# Binding around a phenylalanine in an acidic loop

A phenylalanine marks this site, its greasy ring set in a loop crowded with glutamate and aspartate. It belongs to our target, an Immunity MXAN-0049 protein domain-containing protein from Alphaproteobacteria. Every structure and binding effect described here is a computer prediction, with nothing measured.

Target sequence: MPISLYEFAVLEDQEWVLPVDDNYFEVFFGLDGRVLDTWDPPVMQRIADDDRVYLYSDFPWLGEHAPLLRKPAVDALAASLQPYGQLLPLRGEEVWLFNVTNVIDALNKERSQIVTFEDGDILAIERYAFHADRIGNAEIFKLPMRASSVFVNDVFVDRVRNAGLKTVSFKPVWTSDEAGSADP

Starting minibinder, 69 residues: SHRKRQLRTLQRQAKSIFPLPVTVEIVDEDSDTPEIVIFAPKQAAKFLKHHKLLFDKIEANGIRYRIVV

Folding the sequences together gives this model.
């Protein structure tokens, strides 16, 4: 059975929920898959703009590295999420951060198209390829890198669709039967 | 070229990090010090510091940047 992987993607008018205090952005960019034993919930705000109407989302946008869930998404998915990370409450908005703790060194660097800075740090991965055997049946994982995207498989995507959750989108990034997925 | 690939990648990435529509242009693309110009609403300027790691790396790679409000 081929594996299909996706990352969260922002829809054009999807609402954003961001920390009120700018210093808390480092909390979200610092997520690296470790279990957080203590948690001081950041105060969050929904972004408003005089010229735009943002759509309600059960997954308000912060970034593909830091999924946020409103209560309907928590109610629908908490059991499915539990093996893969922590649901951490936030303040100001009734939302939870899903801290993915399932870290898998799954990137096939030889088959991926990676753009780097001069010091070799990754700027972007233009085309992902993965080691399917390392992923197995995991529905959710992240790569061992700071602020990795959260990757999900088609089973999880179907859970979201079947729950009827609003204003959430997934971008396909790789399937195990694509060119570039072959093991050497 | 590798530099042009970096600039196009950065153009795309810089556009994607703002919660508001922005326009990103590349100026002096063929020079030793090309510039990324971000045309954005006033409140978008504050998001640069939230992505300090990215923008510090951009400057370390000889690429200038600025926001035009």
């Amino acid at each position: 059975m081929p594996i299909s992987l996706y990352e969260f993607a922002v829809l054009e008018d999807q609402e954003w929920v961001l920390p009120v205090d700018d210093n808390y952005f480092e909390v979200f960019f610092g997520l690296d898959g470790r279990v957080l034993d203590t948690w001081d919930p950041p105060v969050m705000q929904r972004i408003a703009d005089d010229d735009r109407v943002y759509l309600y989302s059960d997954f308000p946008w912060l970034g593909e590295h830091a999924p946020l869930l409103r209560k309907p998404a928590v109610d629908a998915l908490a059991a499915s999420l539990q093996p893969y990370g922590q649901l951490l409450p936030l303040r100001g908005e009734e939302v939870w951060l899903f801290n993915v703790t399932n870290v898998i060194d799954a990137l096939n660097k030889e088959r991926s198209q990676i753009v780097t800075f001069e010091d070799g740090d990754i700027l972007a991965i233009e085309r992902y390829a993965f080691h399917a055997d390392r992923i197995g049946n995991a529905e959710i994982f992240k790569l061992p890198m700071r602020a990795s995207s959260v990757f999900v498989n088609d089973v999880f995507v179907d859970r979201v669709r079947n729950a009827g959750l609003k204003t959430v989108s997934f971008k396909p990034v790789w399937t195990s039967d694509e060119a570039g997925s072959a093991d050497p | 070229s590798h530099r042009k690939r970096q600039l196009r990648t950065l153009q795309r990435q810089a556009k994607s990090i703002f919660p508001l529509p922005v326009t990103v242009e590349i100026v002096d693309e063929d020079s030793d010090t090309p510039e990324i110009v971000i045309f954005a609403p006033k409140q978008a300027a504050k998001f640069l510091k939230h992505h300090k790691l990215l923008f510090d790396k951009i400057e370390a790679n000889g690429i200038r940047y600025r926001i035009v409000v």

That phenylalanine is the target's Phe117, and its acidic neighbours are Glu118, Asp119 and Asp121. The binder's first helix lies along the target strands carrying Val115, Leu123 and Glu126, and a binder loop passes the target's Trp16. The second helix runs from the target's Leu18, past Asp22, Phe25 and Phe29, to the acidic loop. Swaps always refer to the binder, and each variant is built on the best design so far.

## The acidic loop and the surfaces beside it

The first variant, F18L with K57L, is predicted to bind much more weakly than the start. The binder's Lys57 lies against the target's Phe117 and forms salt bridges with Asp119 and Asp121, while the binder's Phe18 only grazes the target's Trp16. Leucine keeps lysine's greasiness without its charge, a plausible cost here. The variant cannot be placed reliably on the target, so its own contacts are unknown.

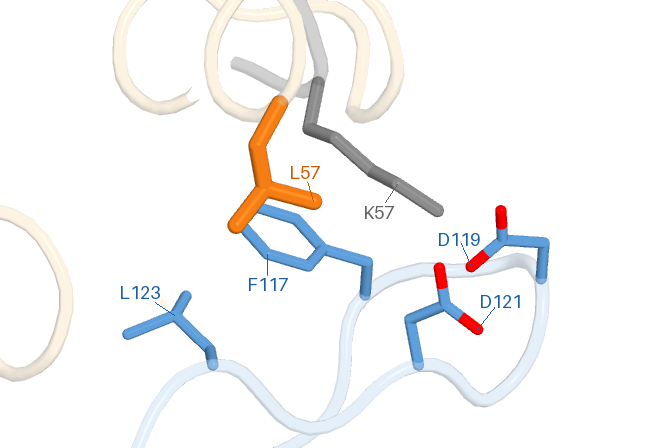
K57L laid onto the earlier pose near the target's Phe117, Asp119 and Asp121, with the old side chain gray, the new one orange and target residues blue. Throughout, dashed lines are the polar contacts of just the one model drawn; the text goes by what most predictions agree on, which may be fewer bonds.

Per the model, R5K with I58Q probably impairs recognition of the target. The binder's Arg5 rests on the target's Val115 and pairs with Glu126, and the binder's Ile58 brushes the target's Phe117. Lysine's shorter reach or glutamine's polarity could matter, but no dependable pose emerges to tell us.

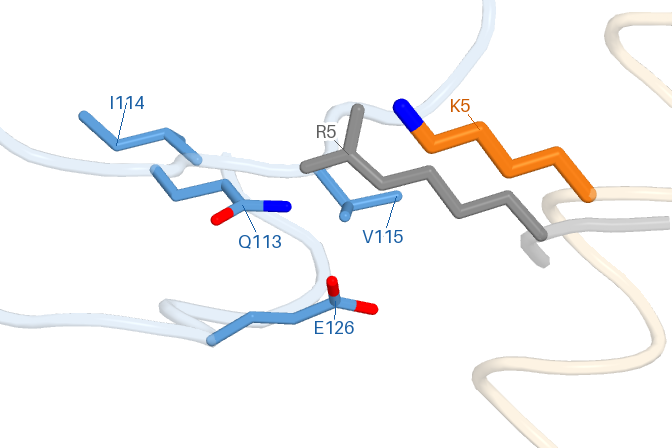
R5K beside the target's Val115 and Glu126.

For F47I with K57Q, predicted binding is lower. Isoleucine removes the ring that the binder's Phe47 sets against the target's Leu18, and neutral glutamine cannot replace the salt bridges of Lys57. Either loss could contribute, and the placement is again uncertain.

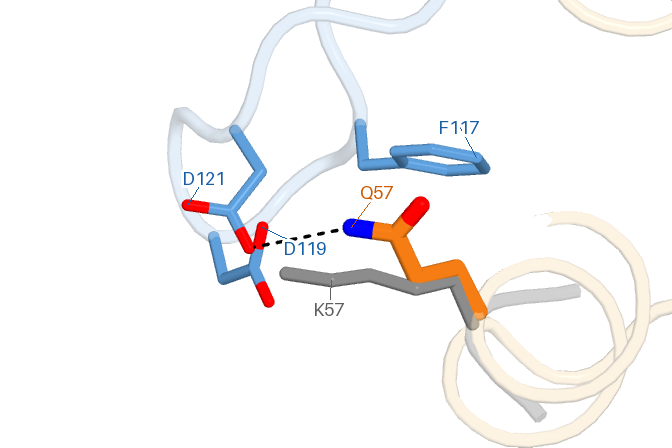
K57Q among the target's Phe117, Asp119 and Asp121.

Introducing F47E and L54F sharply lowers the predicted affinity. Glutamate puts a charge where the binder meets the target's hydrophobic Leu18, and phenylalanine enlarges a side chain that only skims the target's Phe117. There is no reliable pose, but both setbacks involving position 47 fit a preference for its aromatic ring.

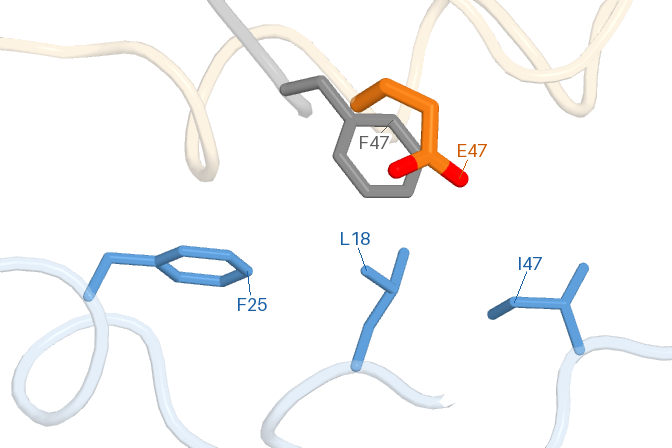
F47E near the target's Leu18, Phe25 and Ile47.

With T9F and K57Y, modelled binding suffers badly, and the binder finds no convincing position. Its Thr9 touches the target's Leu123 and hydrogen bonds to Glu126, a bond that phenylalanine's side chain cannot make. Leucine, glutamine and tyrosine at 57 have now all accompanied losses. This suggests that the positive charge matters, although none was tried alone.

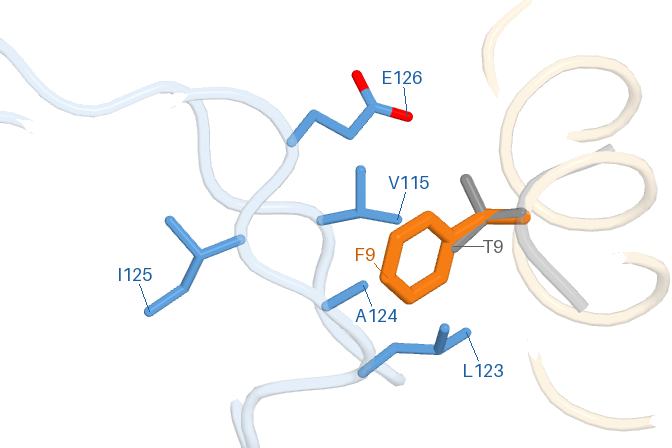
T9F laid onto the earlier pose, near the target's Leu123 and Glu126.

## The Trp16 patch and the helices flanking the binder's loop

Against the starting design, F18M with P19V is predicted to be much weaker. The binder's Pro19 sits against the target's Trp16, and its backbone hydrogen bonds to the target's Tyr54. Branched valine may fit this loop poorly, or the preceding helix may miss its phenylalanine. Without a trustworthy pose, we cannot separate these possibilities.

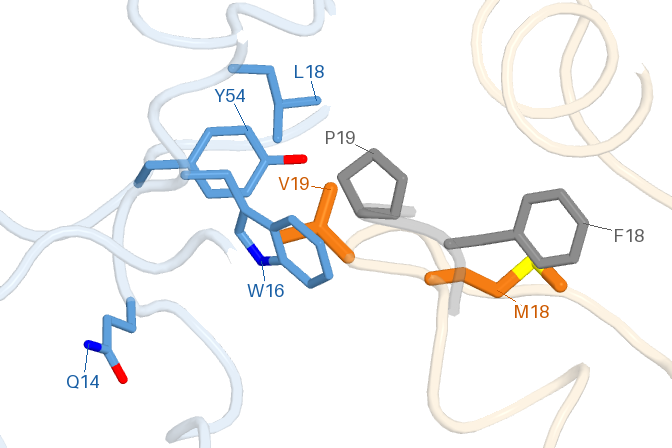
F18M and P19V laid onto the earlier pose, near the target's Trp16, Leu18 and Tyr54.

L10D with H51R probably impairs recognition, according to the model. The binder's Leu10 meets the target's Leu123, and the binder's His51 meets the target's Phe29. Both swaps bring charges to hydrophobic partners, which may be the problem, though the new arrangement is unresolved.

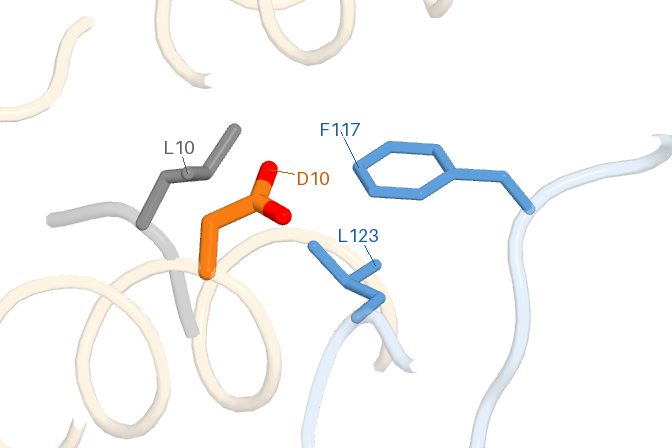
L10D beside the target's Phe117 and Leu123.

For Q43A with N61D, predicted binding is much higher. The binder's Gln43 only grazes the target's Asp49, and Ala43 has no lasting contact. Like the asparagine it replaces, Asp61 lies against the target's Phe117 and Glu118 and hydrogen bonds to the Glu118 backbone, but it also brings two negative charges close together. Elsewhere, the binder's Pro19 gains the target's Ile47, while its Arg5 loses the salt bridge to Glu126.

These contacts do not explain so large a gain. Alanine favors helices and might steady the binder, but neither swap is isolated. Both carry forward in the new best design so far.

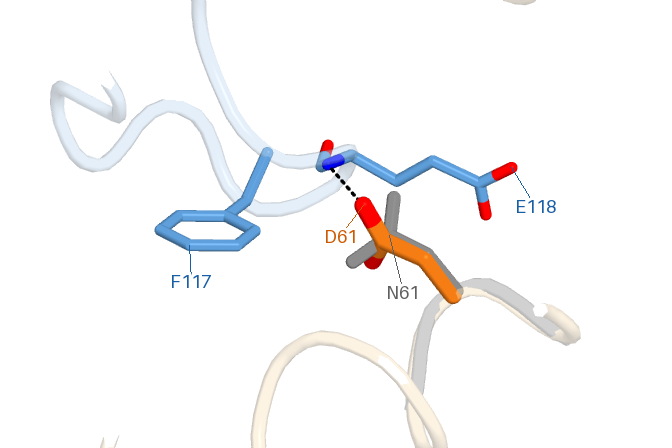
N61D beside the target's Phe117 and Glu118.

Introducing P19A and H50Y raises the predicted affinity. The binder's His50 contacts the target's Asp22 and Phe25, hydrogen bonding to Asp22. Tyr50 keeps both neighbours, bonds to the Asp22 backbone and adds a hydrogen bond to the target's Asn23. A larger ring with a polar tip plausibly suits this mixed surface.

The pose also shifts. The binder's Ala19 meets the target's Phe29, giving up proline's contacts with Trp16, Ile47 and Tyr54. The binder's Lys15 now reaches Trp16, and its Arg5 regains Glu126. The swaps share the credit, and both are kept.

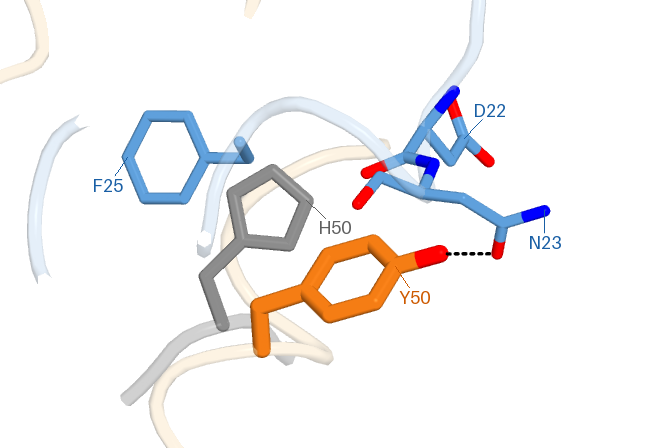
H50Y near the target's Asp22, Asn23 and Phe25, with the old binder laid onto the new pose.

With H2K and L20F, modelled binding suffers. The binder's His2 hydrogen bonds to the target's Thr116 backbone, whereas Lys2 bonds to Thr116 and the Phe117 backbone. At binder position 20, leucine touches the target's Phe25, while phenylalanine meets Leu18 instead. The binder's Lys49 also loses its salt bridge to the target's Asp22, so the bulkier ring may be disturbing nearby contacts.

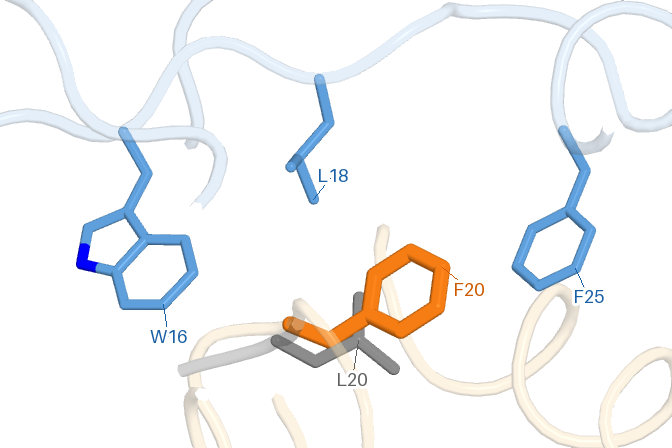
L20F among the target's Trp16, Leu18 and Phe25.

Compared with the best design so far, F18K with P21A is predicted to be weaker. The binder's Phe18 lightly touches the target's Phe25, and Lys18 finds no regular partner. The binder's Pro21 rests on the target's Trp16, whereas Ala21 merely skims Arg52. The pose moves and the binder's Lys15 also leaves Trp16, so reduced coverage of that ring is a possible cause.

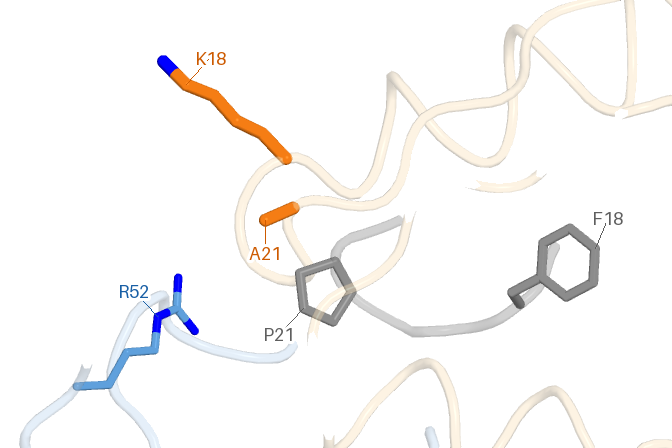
F18K and P21A with the target's Arg52, the old binder laid onto the new pose.

Per the model, P21L with A43L probably impairs recognition severely. The binder's Leu21 keeps the target's Trp16 and adds Arg52. At binder position 43, alanine by now touches the target's Ile47, and leucine extends this to Ala48 and Asp49. Yet the binder's Lys15, Ile17 and Lys46 lose their respective contacts with the target's Trp16, Leu123 and Val20 backbone. Larger side chains can add contacts locally while spoiling the fit elsewhere.

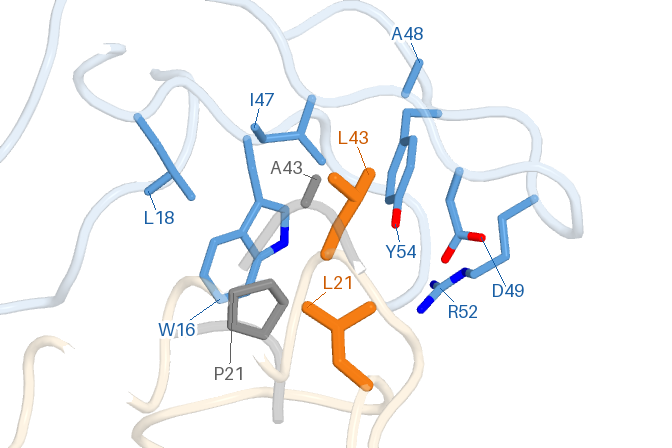
P21L and A43L near the target's Trp16, Ile47, Ala48, Asp49 and Arg52.

For H2Q with P21L, predicted binding is much lower. The binder's Gln2 drops histidine's bond to the target's Thr116 backbone, and Leu21 again meets the target's Trp16 and Arg52. The pose shifts, and the binder's Lys15 and Ile17 lose the same partners as before. Every replacement of Pro21 has accompanied a loss, suggesting that its rigid ring shapes the loop in a way alanine and leucine cannot.

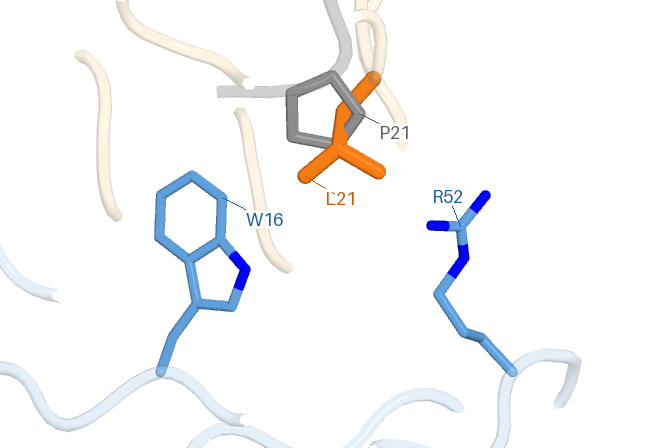
P21L beside the target's Trp16 and Arg52, with the old binder laid onto the new pose.

## The strand edge and the surface around Asp22

Introducing Q13R and L54N greatly lowers the predicted affinity. The binder's Gln13 hydrogen bonds to the target's Ile125 backbone, while Arg13 instead touches Ala124 and forms a salt bridge with Glu64. The binder's Leu54 now lies against the target's Phe117, but polar Asn54 only brushes Phe117 and Phe29. In the shifted pose, the binder's Arg5, Lys15 and Ser16 lose the target's Glu126, Trp16 and Glu64, respectively. The new charge pairing apparently cannot compensate.

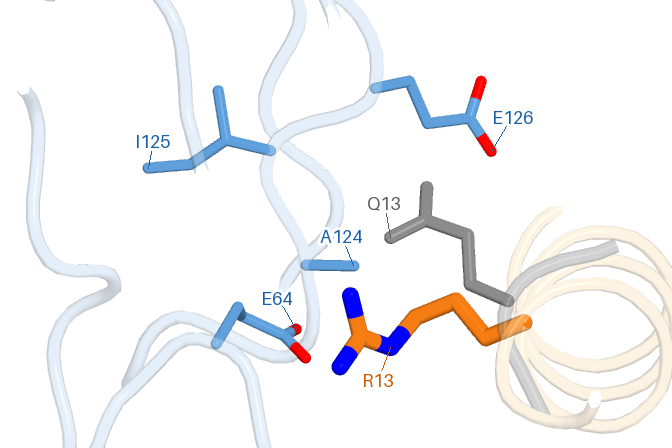
Q13R near the target's Glu64, Ala124 and Ile125.

With Q13R and I17L, modelled binding suffers. This time Arg13 bonds to the target's Leu123 backbone. The binder's Ile17 covers the target's Leu123 and Ala124, whereas Leu17 leaves them and only grazes Trp16. The pose shifts, and Arg5, Lys15 and Ser16 lose the same contacts. That repetition hints that arginine at 13 displaces the first helix, though it is never tested alone.

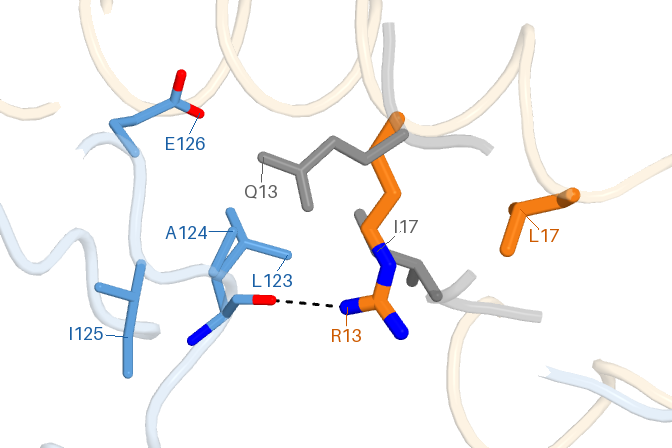
Q13R and I17L along the target's Leu123, Ala124, Ile125 and Glu126.

Against the best design so far, K46R with L53E is predicted to be stronger. The binder's Lys46 hydrogen bonds to the target's Val20 backbone and forms a salt bridge with Asp22. Arg46 gives up that bridge but stays against Asp22 and bonds to the backbones of both the target's Pro19 and Val20. Arginine's broad tip carries several hydrogen bond donors, which may suit these backbone carbonyls. The binder's Leu53 has no persistent contact, and Glu53 sits near the like-charged Asp121 of the target, so its contacts suggest no benefit. Both swaps are retained.

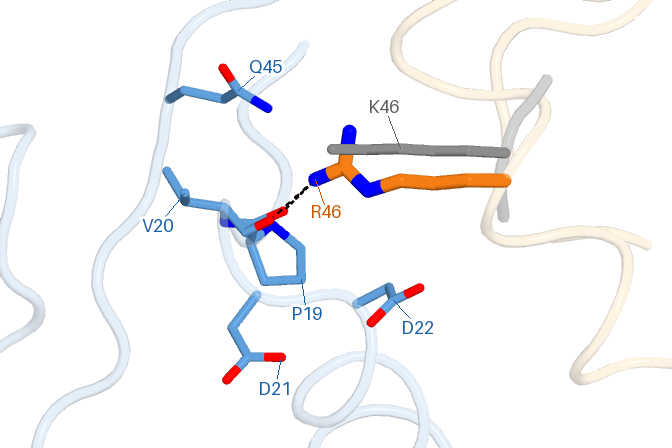
K46R beside the target's Pro19, Val20 and Asp22.

## The whole interface

The best design overall combines P19A, Q43A, K46R, H50Y, L53E and N61D. Its interface is modelled with confidence, and it is predicted to bind far better than the start.

Final sequence: SHRKRQLRTLQRQAKSIFALPVTVEIVDEDSDTPEIVIFAPKAAARFLKYHKELFDKIEADGIRYRIVV

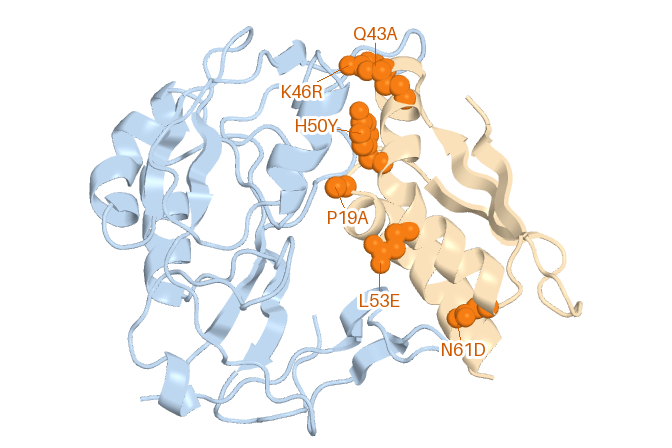
The final complex, with the target pale blue, the binder pale orange and the side chains that differ from the start shown as orange spheres.

What does this target want? Since the swaps came in pairs, preferences at single positions remain inferences. Around the target's Phe117, the predictions favor hydrophobic Leu54 and Ile58 on the binder, with positive Lys57 reaching the target's Asp119 and Asp121. Acids at binder positions 53 and 61 are tolerated, though not shown to help.

Along the target's Leu18 to Phe29, they favor the binder's aromatic Phe47, Tyr50 and His51, with Arg46 donating backbone hydrogen bonds and Lys49 pairing with the target's Asp22. Against the target's strands, they favor hydrophobic Leu10 and Ile17, small polar Thr9 and neutral Gln13. Near the target's Trp16 and its neighbours, they favor the binder's rigid Pro21, with small alanines at 19 and 43.

The predictions argue against removing the charge at 57, putting acids at 10 or 47, replacing Phe18 or Pro21, and adding bulk at 9, 13, 20 or 43, even where the larger side chain makes new contacts.